Researcher: The target is a DUF985 domain-containing protein from Synechococcales, possibly just one domain of it: MQRADGQARSALTVILFLLPGGAVSRWHRVAGADESWHFIGGDPLELLQLSPEGGEPHRQRLGFSPQDPALLPVAVVPAGWWQAARSLGAWSLVSCCVGPGFSFDDFSLLADHDPATHPAGALPAWL

The starting design is a 93-residue minibinder: GKKKIDAKLESLRMYDEGGKQYLEIDAKTEDGEEITVLFNRPNSDDEAGYIYLKFSGSSELLFVDPKEKKPKKRLIIMIHPEDQNKVEIFYEN

This is the structural model for those sequences.
Amino acid sequence: MQRADGQARSALTVILFLLPGGAVSRWHRVAGADESWHFIGGDPLELLQLSPEGGEPHRQRLGFSPQDPALLPVAVVPAGWWQAARSLGAWSLVSCCVGPGFSFDDFSLLADHDPATHPAGALPAWL
Amino acid sequence: GKKKIDAKLESLRMYDEGGKQYLEIDAKTEDGEEITVLFNRPNSDDEAGYIYLKFSGSSELLFVDPKEKKPKKRLIIMIHPEDQNKVEIFYEN
Repeated sequence: MQRADGQARSALTVILFLLPGGAVSRWHRVAGADESWHFIGGDPLELLQLSPEGGEPHRQRLGFSPQDPALLPVAVVPAGWWQAARSLGAWSLVSCCVGPGFSFDDFSLLADHDPATHPAGALPAWL
Repeated sequence: GKKKIDAKLESLRMYDEGGKQYLEIDAKTEDGEEITVLFNRPNSDDEAGYIYLKFSGSSELLFVDPKEKKPKKRLIIMIHPEDQNKVEIFYEN
């Protein structure tokens, strides 16, 4: 498909993502594409989302349990928003879908940016 | 340093055994080397968890206990179903 900026991408790309306890998915963003996270199994995953303009990061726990209604199995990170994650236990397995499809041309790690330009709320533990 | 292993997925299984939950990834490198990554979920906070990485003919225990001397950024795994089930295994020492 062709994006509004004229670049070609697949309509959708999908990964399975396994994050063990103690590992961090560092602050990153995907320009021009939304990313959905779908819980599959293991312990709940904490997902952080941060506006490109900064502010208080949104935190949510991805999971699925009848005993904990605060766990929702799906979240969507809007295009260009910063995102980070960690497992809240031994390991978490999720699916991550990016639409329009993922290209490294759209990917940025915040740690690769000048620290003086980091948005407010970019918690250092996920850099 | 960082290490990366590229492989193709042979199986991904979640199963219960002995009252514990396991996640097992079996994959094969382009050179034909077999890789197993095995995770458990401990039944309690006091029980040791582990992450186990096995190459053909050798093994390495990467993660023993979340409350002990384990590096918290040791392992990330990505599986790409739309790219012939490519598996990327990333280590940090």

Where do they meet?

Modeller: Along the target strand running from V14 to P20, and on a neighbouring patch around G42, D43 and W91. The binder's fifth strand pairs with that target strand, with backbone hydrogen bonds from binder I77 to target L18 and from binder I79 to target L16. Binder M14, L23 and F39 lean on target W91, and binder R41 makes a salt bridge with target D43. Every structure and binding effect here is computed, a model's judgement of the interface rather than a measurement.

Researcher: Each step applies replacements to the working design, the best binder so far. What do F63L and R74F do?

Modeller: Predicted affinity is lower. Neither of these loop positions holds the target steadily beforehand, and the new F74 only grazes target P20. Meanwhile binder P81 loses target I15 and binder E82 loses target T13, so the ring seems to gain too little to compensate.

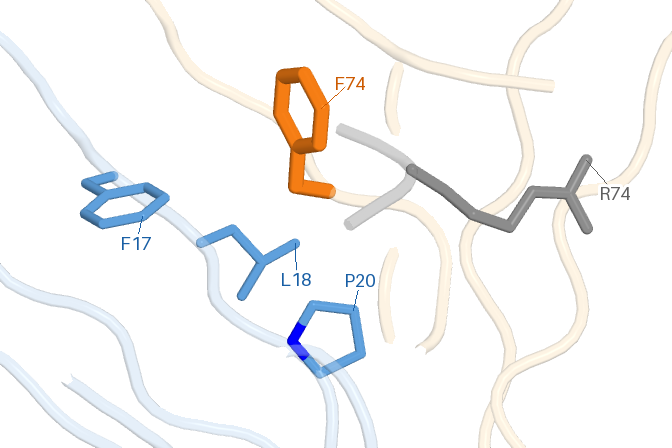
R74F near target F17, L18 and P20, with the old binder laid onto the new pose, the old side chain gray, the new one orange and target residues blue. In every panel, a dashed line is a polar contact in that particular model; the text counts only contacts that most of the models share.

Researcher: And F39Y, P42K, K73R and E82A?

Modeller: That design is far less likely to bind, by the model, which cannot place it with confidence. Binder F39 had sat against target L18, P20 and W91, where an added hydroxyl may be unwelcome, but any of the four replacements could be responsible.

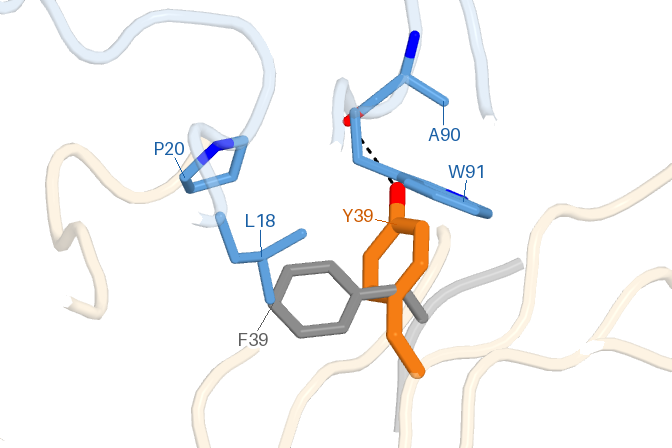
F39Y with target L18, P20, A90 and W91.

Researcher: What about L75A, I77V and E82R?

Modeller: They lower predicted affinity. Binder V77 keeps its hold on target L18, while A75 loses a light touch on target A23. R82 trades contact with target T13 and V14 for a hydrogen bond to the target's L12 backbone. Trimming two hydrophobic strand residues may cost more than that bond returns.

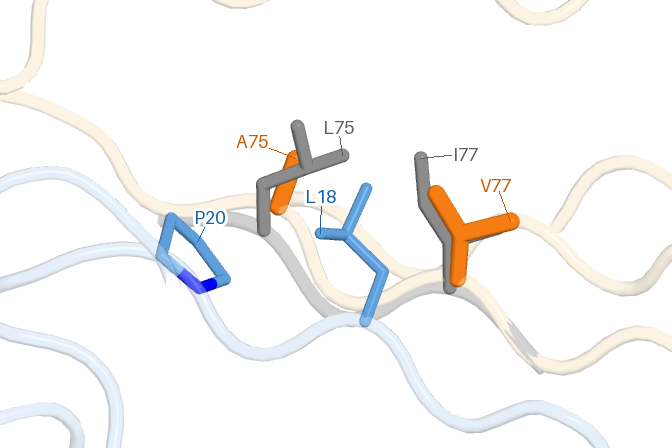
I77V and L75A beside target L18 and P20.

Researcher: Next come F39A and L62P.

Modeller: Predicted affinity is higher, and this becomes the working design. The alanine gives up target L18 and P20 but still meets W91, and position 62 stays off the target. Perhaps the ring was crowding the interface, though the proline could also help by stiffening its loop.

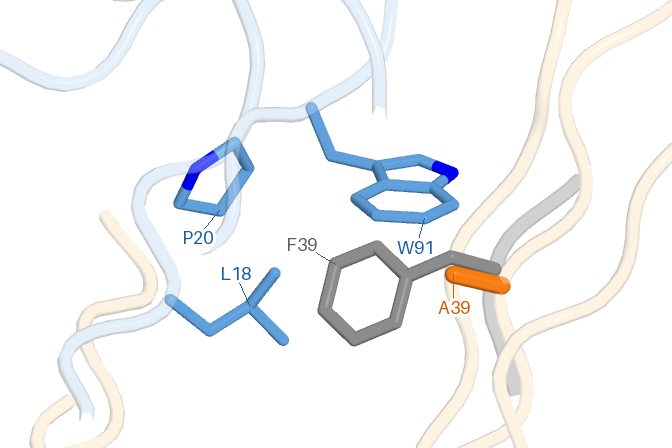
F39A with target L18, P20 and W91.

Researcher: How do M14I, D46G and I79F fare?

Modeller: The binder is more likely to bind, by the model, so all three are carried forward. The pose shifts as the strand pairing slides by two residues: binder L75 replaces I77 as the backbone partner of target L18. F79 now bonds to target V14 and lies across V14, I15 and L16, while binder R74 reaches target F17. I14 touches target W91 more lightly than methionine did, and G46 makes no contact. The new alignment plausibly explains the gain.

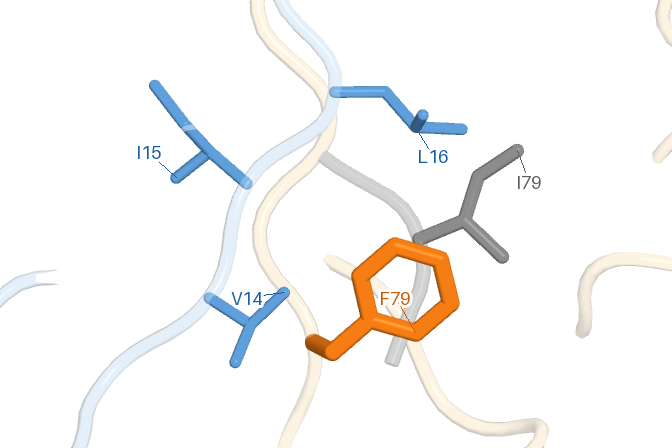
I79F against target V14, I15 and L16, with the old binder laid onto the new pose.

Researcher: What happens with Q21F, A39V and E47D?

Modeller: Predicted affinity is much lower. Binder V39 adds contact with target L18, but the pose moves, and positions 21 and 47 lose their light touches. Binder L23 leaves target L18 and W91, and R41 leaves target D43. Extra bulk near W91 may be prying this patch apart.

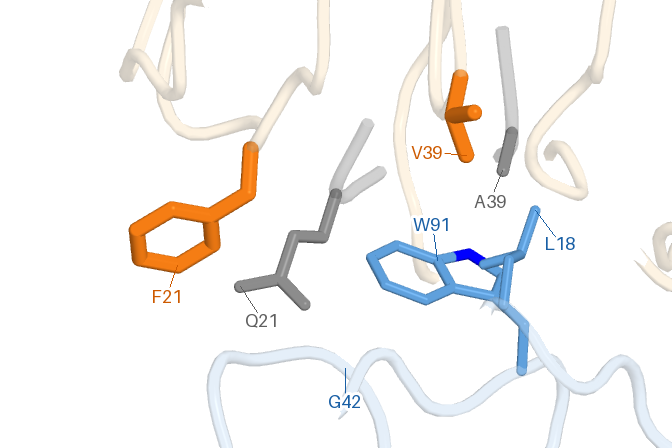
A39V and Q21F with target L18, G42 and W91.

Researcher: And L23I, V37W and A39Y?

Modeller: By the model, binding is less likely. Binder I23 keeps the leucine's partners, and W37 finds none. Y39 rests on target L18 and P20 instead of W91, and binder N40 loses its backbone hydrogen bond to W91. That suggests a large residue at 39 holds its strand away from the tryptophan.

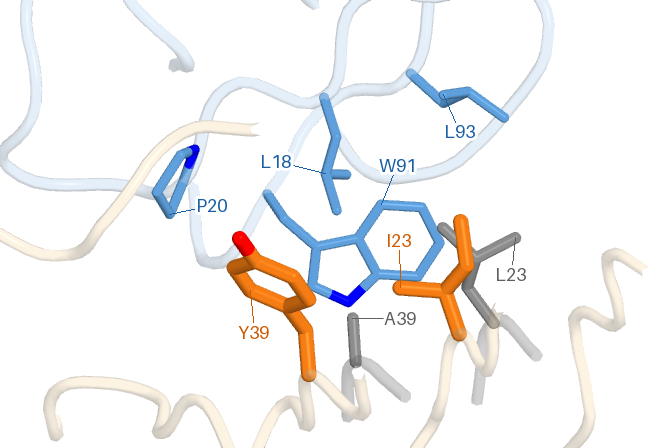
L23I and A39Y among target L18, P20, W91 and L93.

Researcher: Now L23A, K73I and L75P.

Modeller: These give lower predicted affinity. Proline has no backbone NH to donate, and P75 loses the strand bond to target L18. Binder A23 keeps target W91 but no longer reaches L18 or L93, while position 73 still only brushes target P20. Both lost leucines are plausible causes.

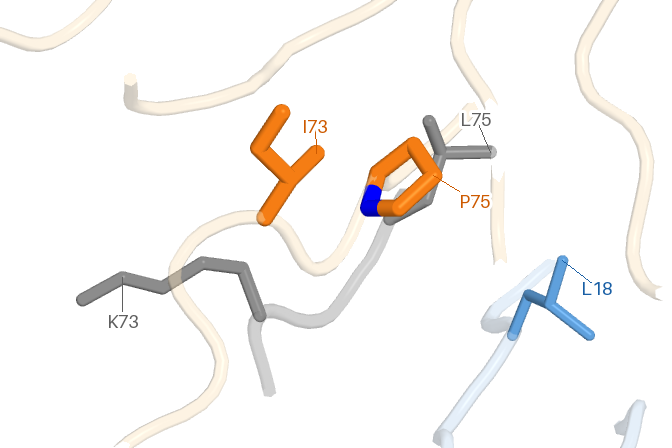
L75P and K73I near target L18.

Researcher: What do K72M and K73F change?

Modeller: Predicted affinity is about the same, and the working design stands. Position 72 lets go of target P20, binder P71 takes it up, and F73 only skims target L18 and P20. The loop seems to exchange one modest contact for another.

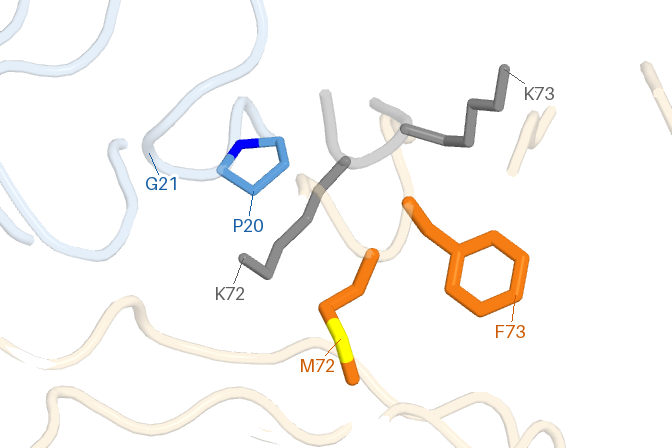
K72M and K73F by target P20 and G21.

Researcher: How about I14M, L23E and F79M?

Modeller: Predicted affinity falls sharply, and no reliable arrangement of the complex emerges. Binder L23 had nestled among target L18, W91 and L93, a greasy setting where a charged glutamate should be costly. The ring covering target V14 to L16 goes too, so the blame may be shared.

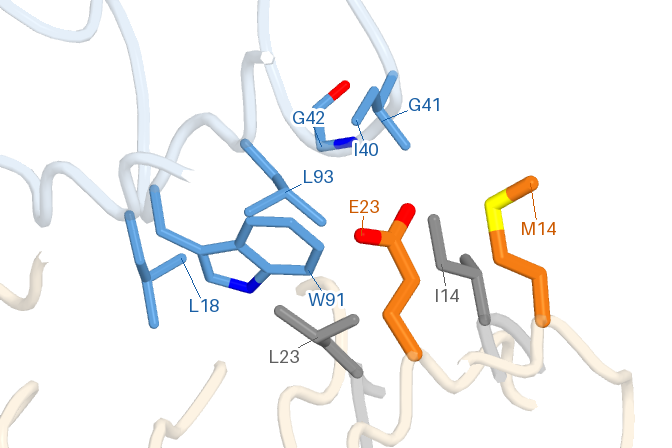
L23E and I14M with target L18, I40, G41, G42, W91 and L93.

Researcher: And L23I with E47I, K72M and K73P?

Modeller: The result is less likely to bind, by the model. This time I23 loses target L18, and binder R74 comes off target F17. Positions 72 and 73 stay near target P20, while 47 loses a faint touch on target A90. Isoleucine may fit less reliably than leucine at 23, though it is never tested alone.

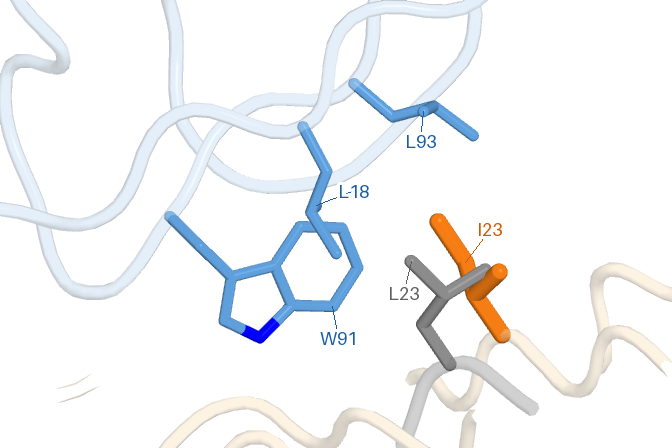
L23I with target L18, W91 and L93.

Researcher: What of R74Y, I76D and M78I?

Modeller: Predicted affinity is far lower. Binder I76 had covered target I15 and F17, whereas aspartate makes only glancing contact with the strand, and Y74 loses F17. I78 touches both I15 and F17, but the pose shifts and binder I77 pairs with target L18 again, as at the start. A charge on this hydrophobic face probably upsets the alignment.

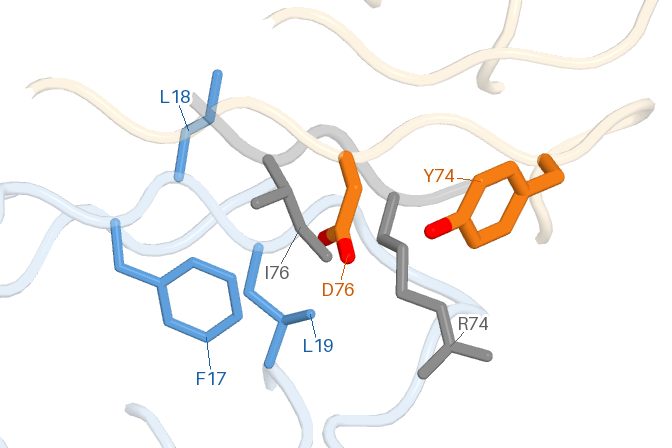
R74Y and I76D near target F17, L18 and L19, with the old binder laid onto the new pose.

Researcher: Next are A39Y, R74T and M78V.

Modeller: The model makes binding less likely. Binder T74 and V78 keep target F17 and I15, respectively. Y39 again leaves target W91 for L18, and binder N40 again loses its bond to W91. The repeat casts suspicion on the tyrosine.

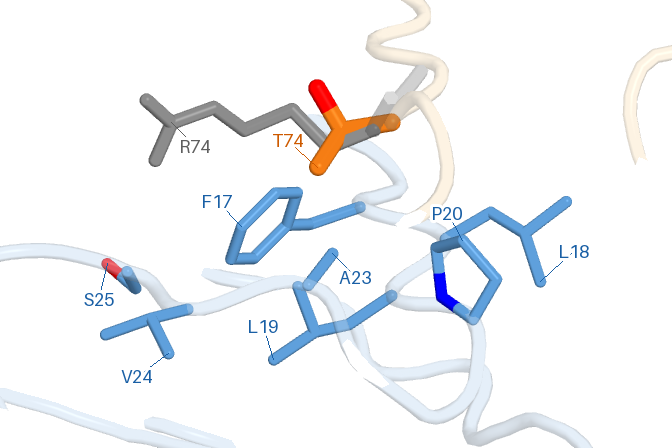
R74T with target F17 to P20 and A23 to S25.

Researcher: What do F63L and R74F, the first step's pair, do on this working design?

Modeller: Here predicted affinity is higher, and both are kept. Since the strand slid, position 74 lies on target F17, and phenylalanine extends that contact to target L19. L63 has no steady partner. The ring now has a hydrophobic surface to rest on, which probably explains the reversal: a replacement's value depends on the pose it enters.

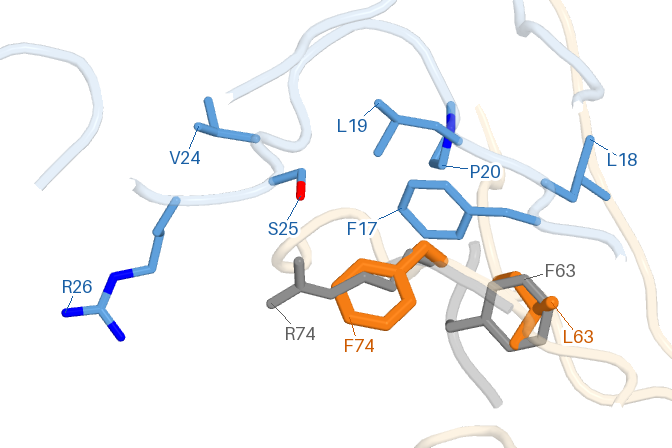
R74F and F63L with target F17 to P20 and V24 to R26.

Researcher: And I51W with L75Y?

Modeller: Predicted affinity drops a long way. Binder Y75 keeps the backbone bond to target L18 and adds side-chain contact there. But W51 loses L18, and binder V64 and K72 come away from target P20 and G22. Two large rings may be more than this space can hold.

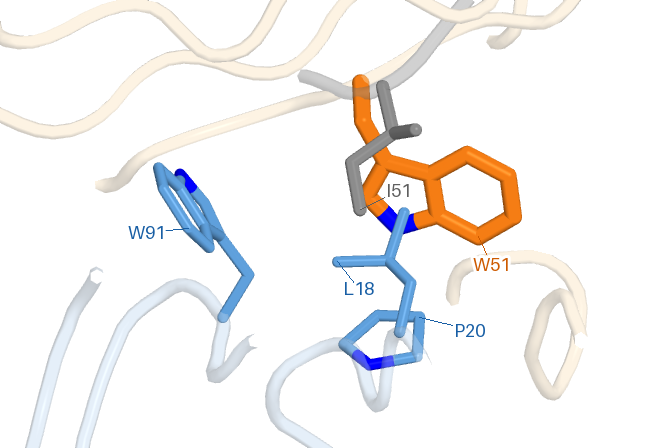
I51W beside target L18, P20 and W91.

Researcher: How do L38K, E60V, E68D and K72S turn out?

Modeller: They raise predicted affinity and join the working design. Only position 72 meets the target: serine keeps the lysine's hydrogen bond to the G21 backbone and its contact with G22, and adds A23. Binder Q21 gains a bond to the target's G42 backbone as binder R41 loses one, and L63 reaches target P20. A short residue may suit this target loop, but the other three could act indirectly.

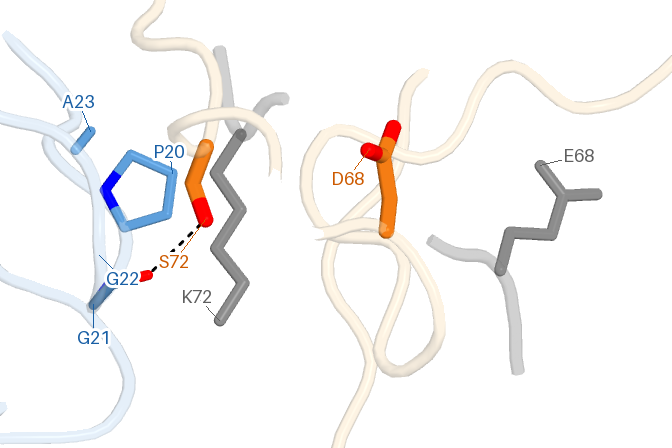
K72S and E68D with target P20, G21, G22 and A23.

Researcher: What about N40S and K73H?

Modeller: Binding is less likely, by the model. Binder S40 keeps the backbone bond to target W91, and H73 touches as lightly as lysine did. The losses are elsewhere: binder Q21 and S72 give up their bonds to target G42 and G21. Local contacts do not explain why.

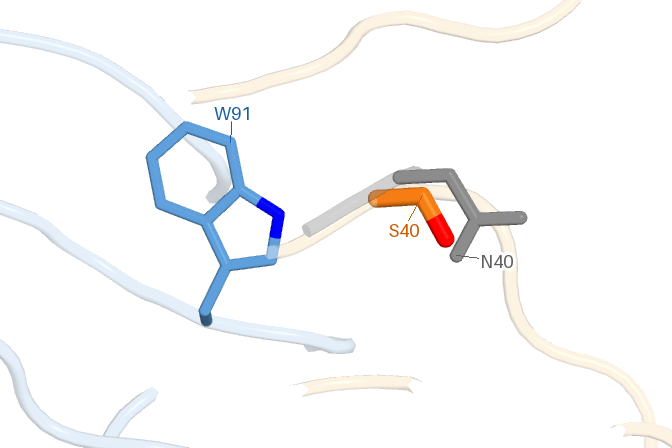
N40S next to target W91.

Researcher: And N40S with M78R?

Modeller: Predicted affinity is lower. Binder R78 still meets target I15, though it brings charge to a hydrophobic face. S40 now loses the bond to target W91, and binder Q21 again loses target G42, hinting that asparagine helps organise this patch.

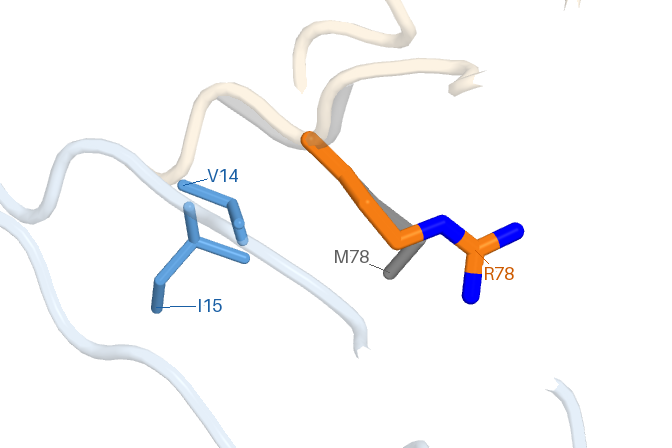
M78R beside target V14 and I15.

Researcher: Which design is best overall?

Modeller: The one carrying M14I, L38K, F39A, D46G, E60V, L62P, F63L, E68D, K72S, R74F and I79F. Its predicted affinity is far higher than the start's, and its interface is modelled with confidence: GKKKIDAKLESLRIYDEGGKQYLEIDAKTEDGEEITVKANRPNSDGEAGYIYLKFSGSSVLPLVDPKDKKPSKFLIIMFHPEDQNKVEIFYEN

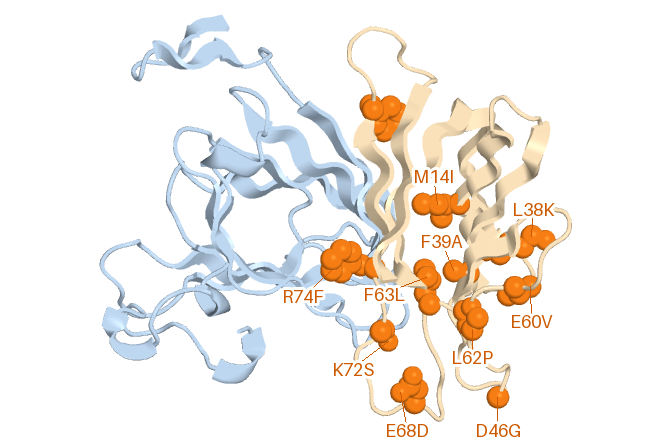
The whole final complex, target pale blue and binder pale orange, with side chains that differ from the start as orange spheres.

Researcher: So what does this target want from a binder?

Modeller: The predictions favor a paired strand, with binder L75, I77 and F79 hydrogen bonded through their backbones to target L18, L16 and V14. They favor hydrophobic side chains along it: phenylalanine at 74 on target F17 and L19, I76 and M78 on target I15, and phenylalanine at 79 on V14 and L16.

Around target L18 and W91, they favor medium aliphatic residues at binder 23 and 51 and a small alanine at 39. Polar contacts border this core, from binder N40 to target W91, R41 to D43, Q21 to G42 and S72 to G21.

They disfavor charge at 23, 76 or 78, proline at 75, and added bulk at 39 or 51. Since replacements always came in groups, each of these preferences remains an inference.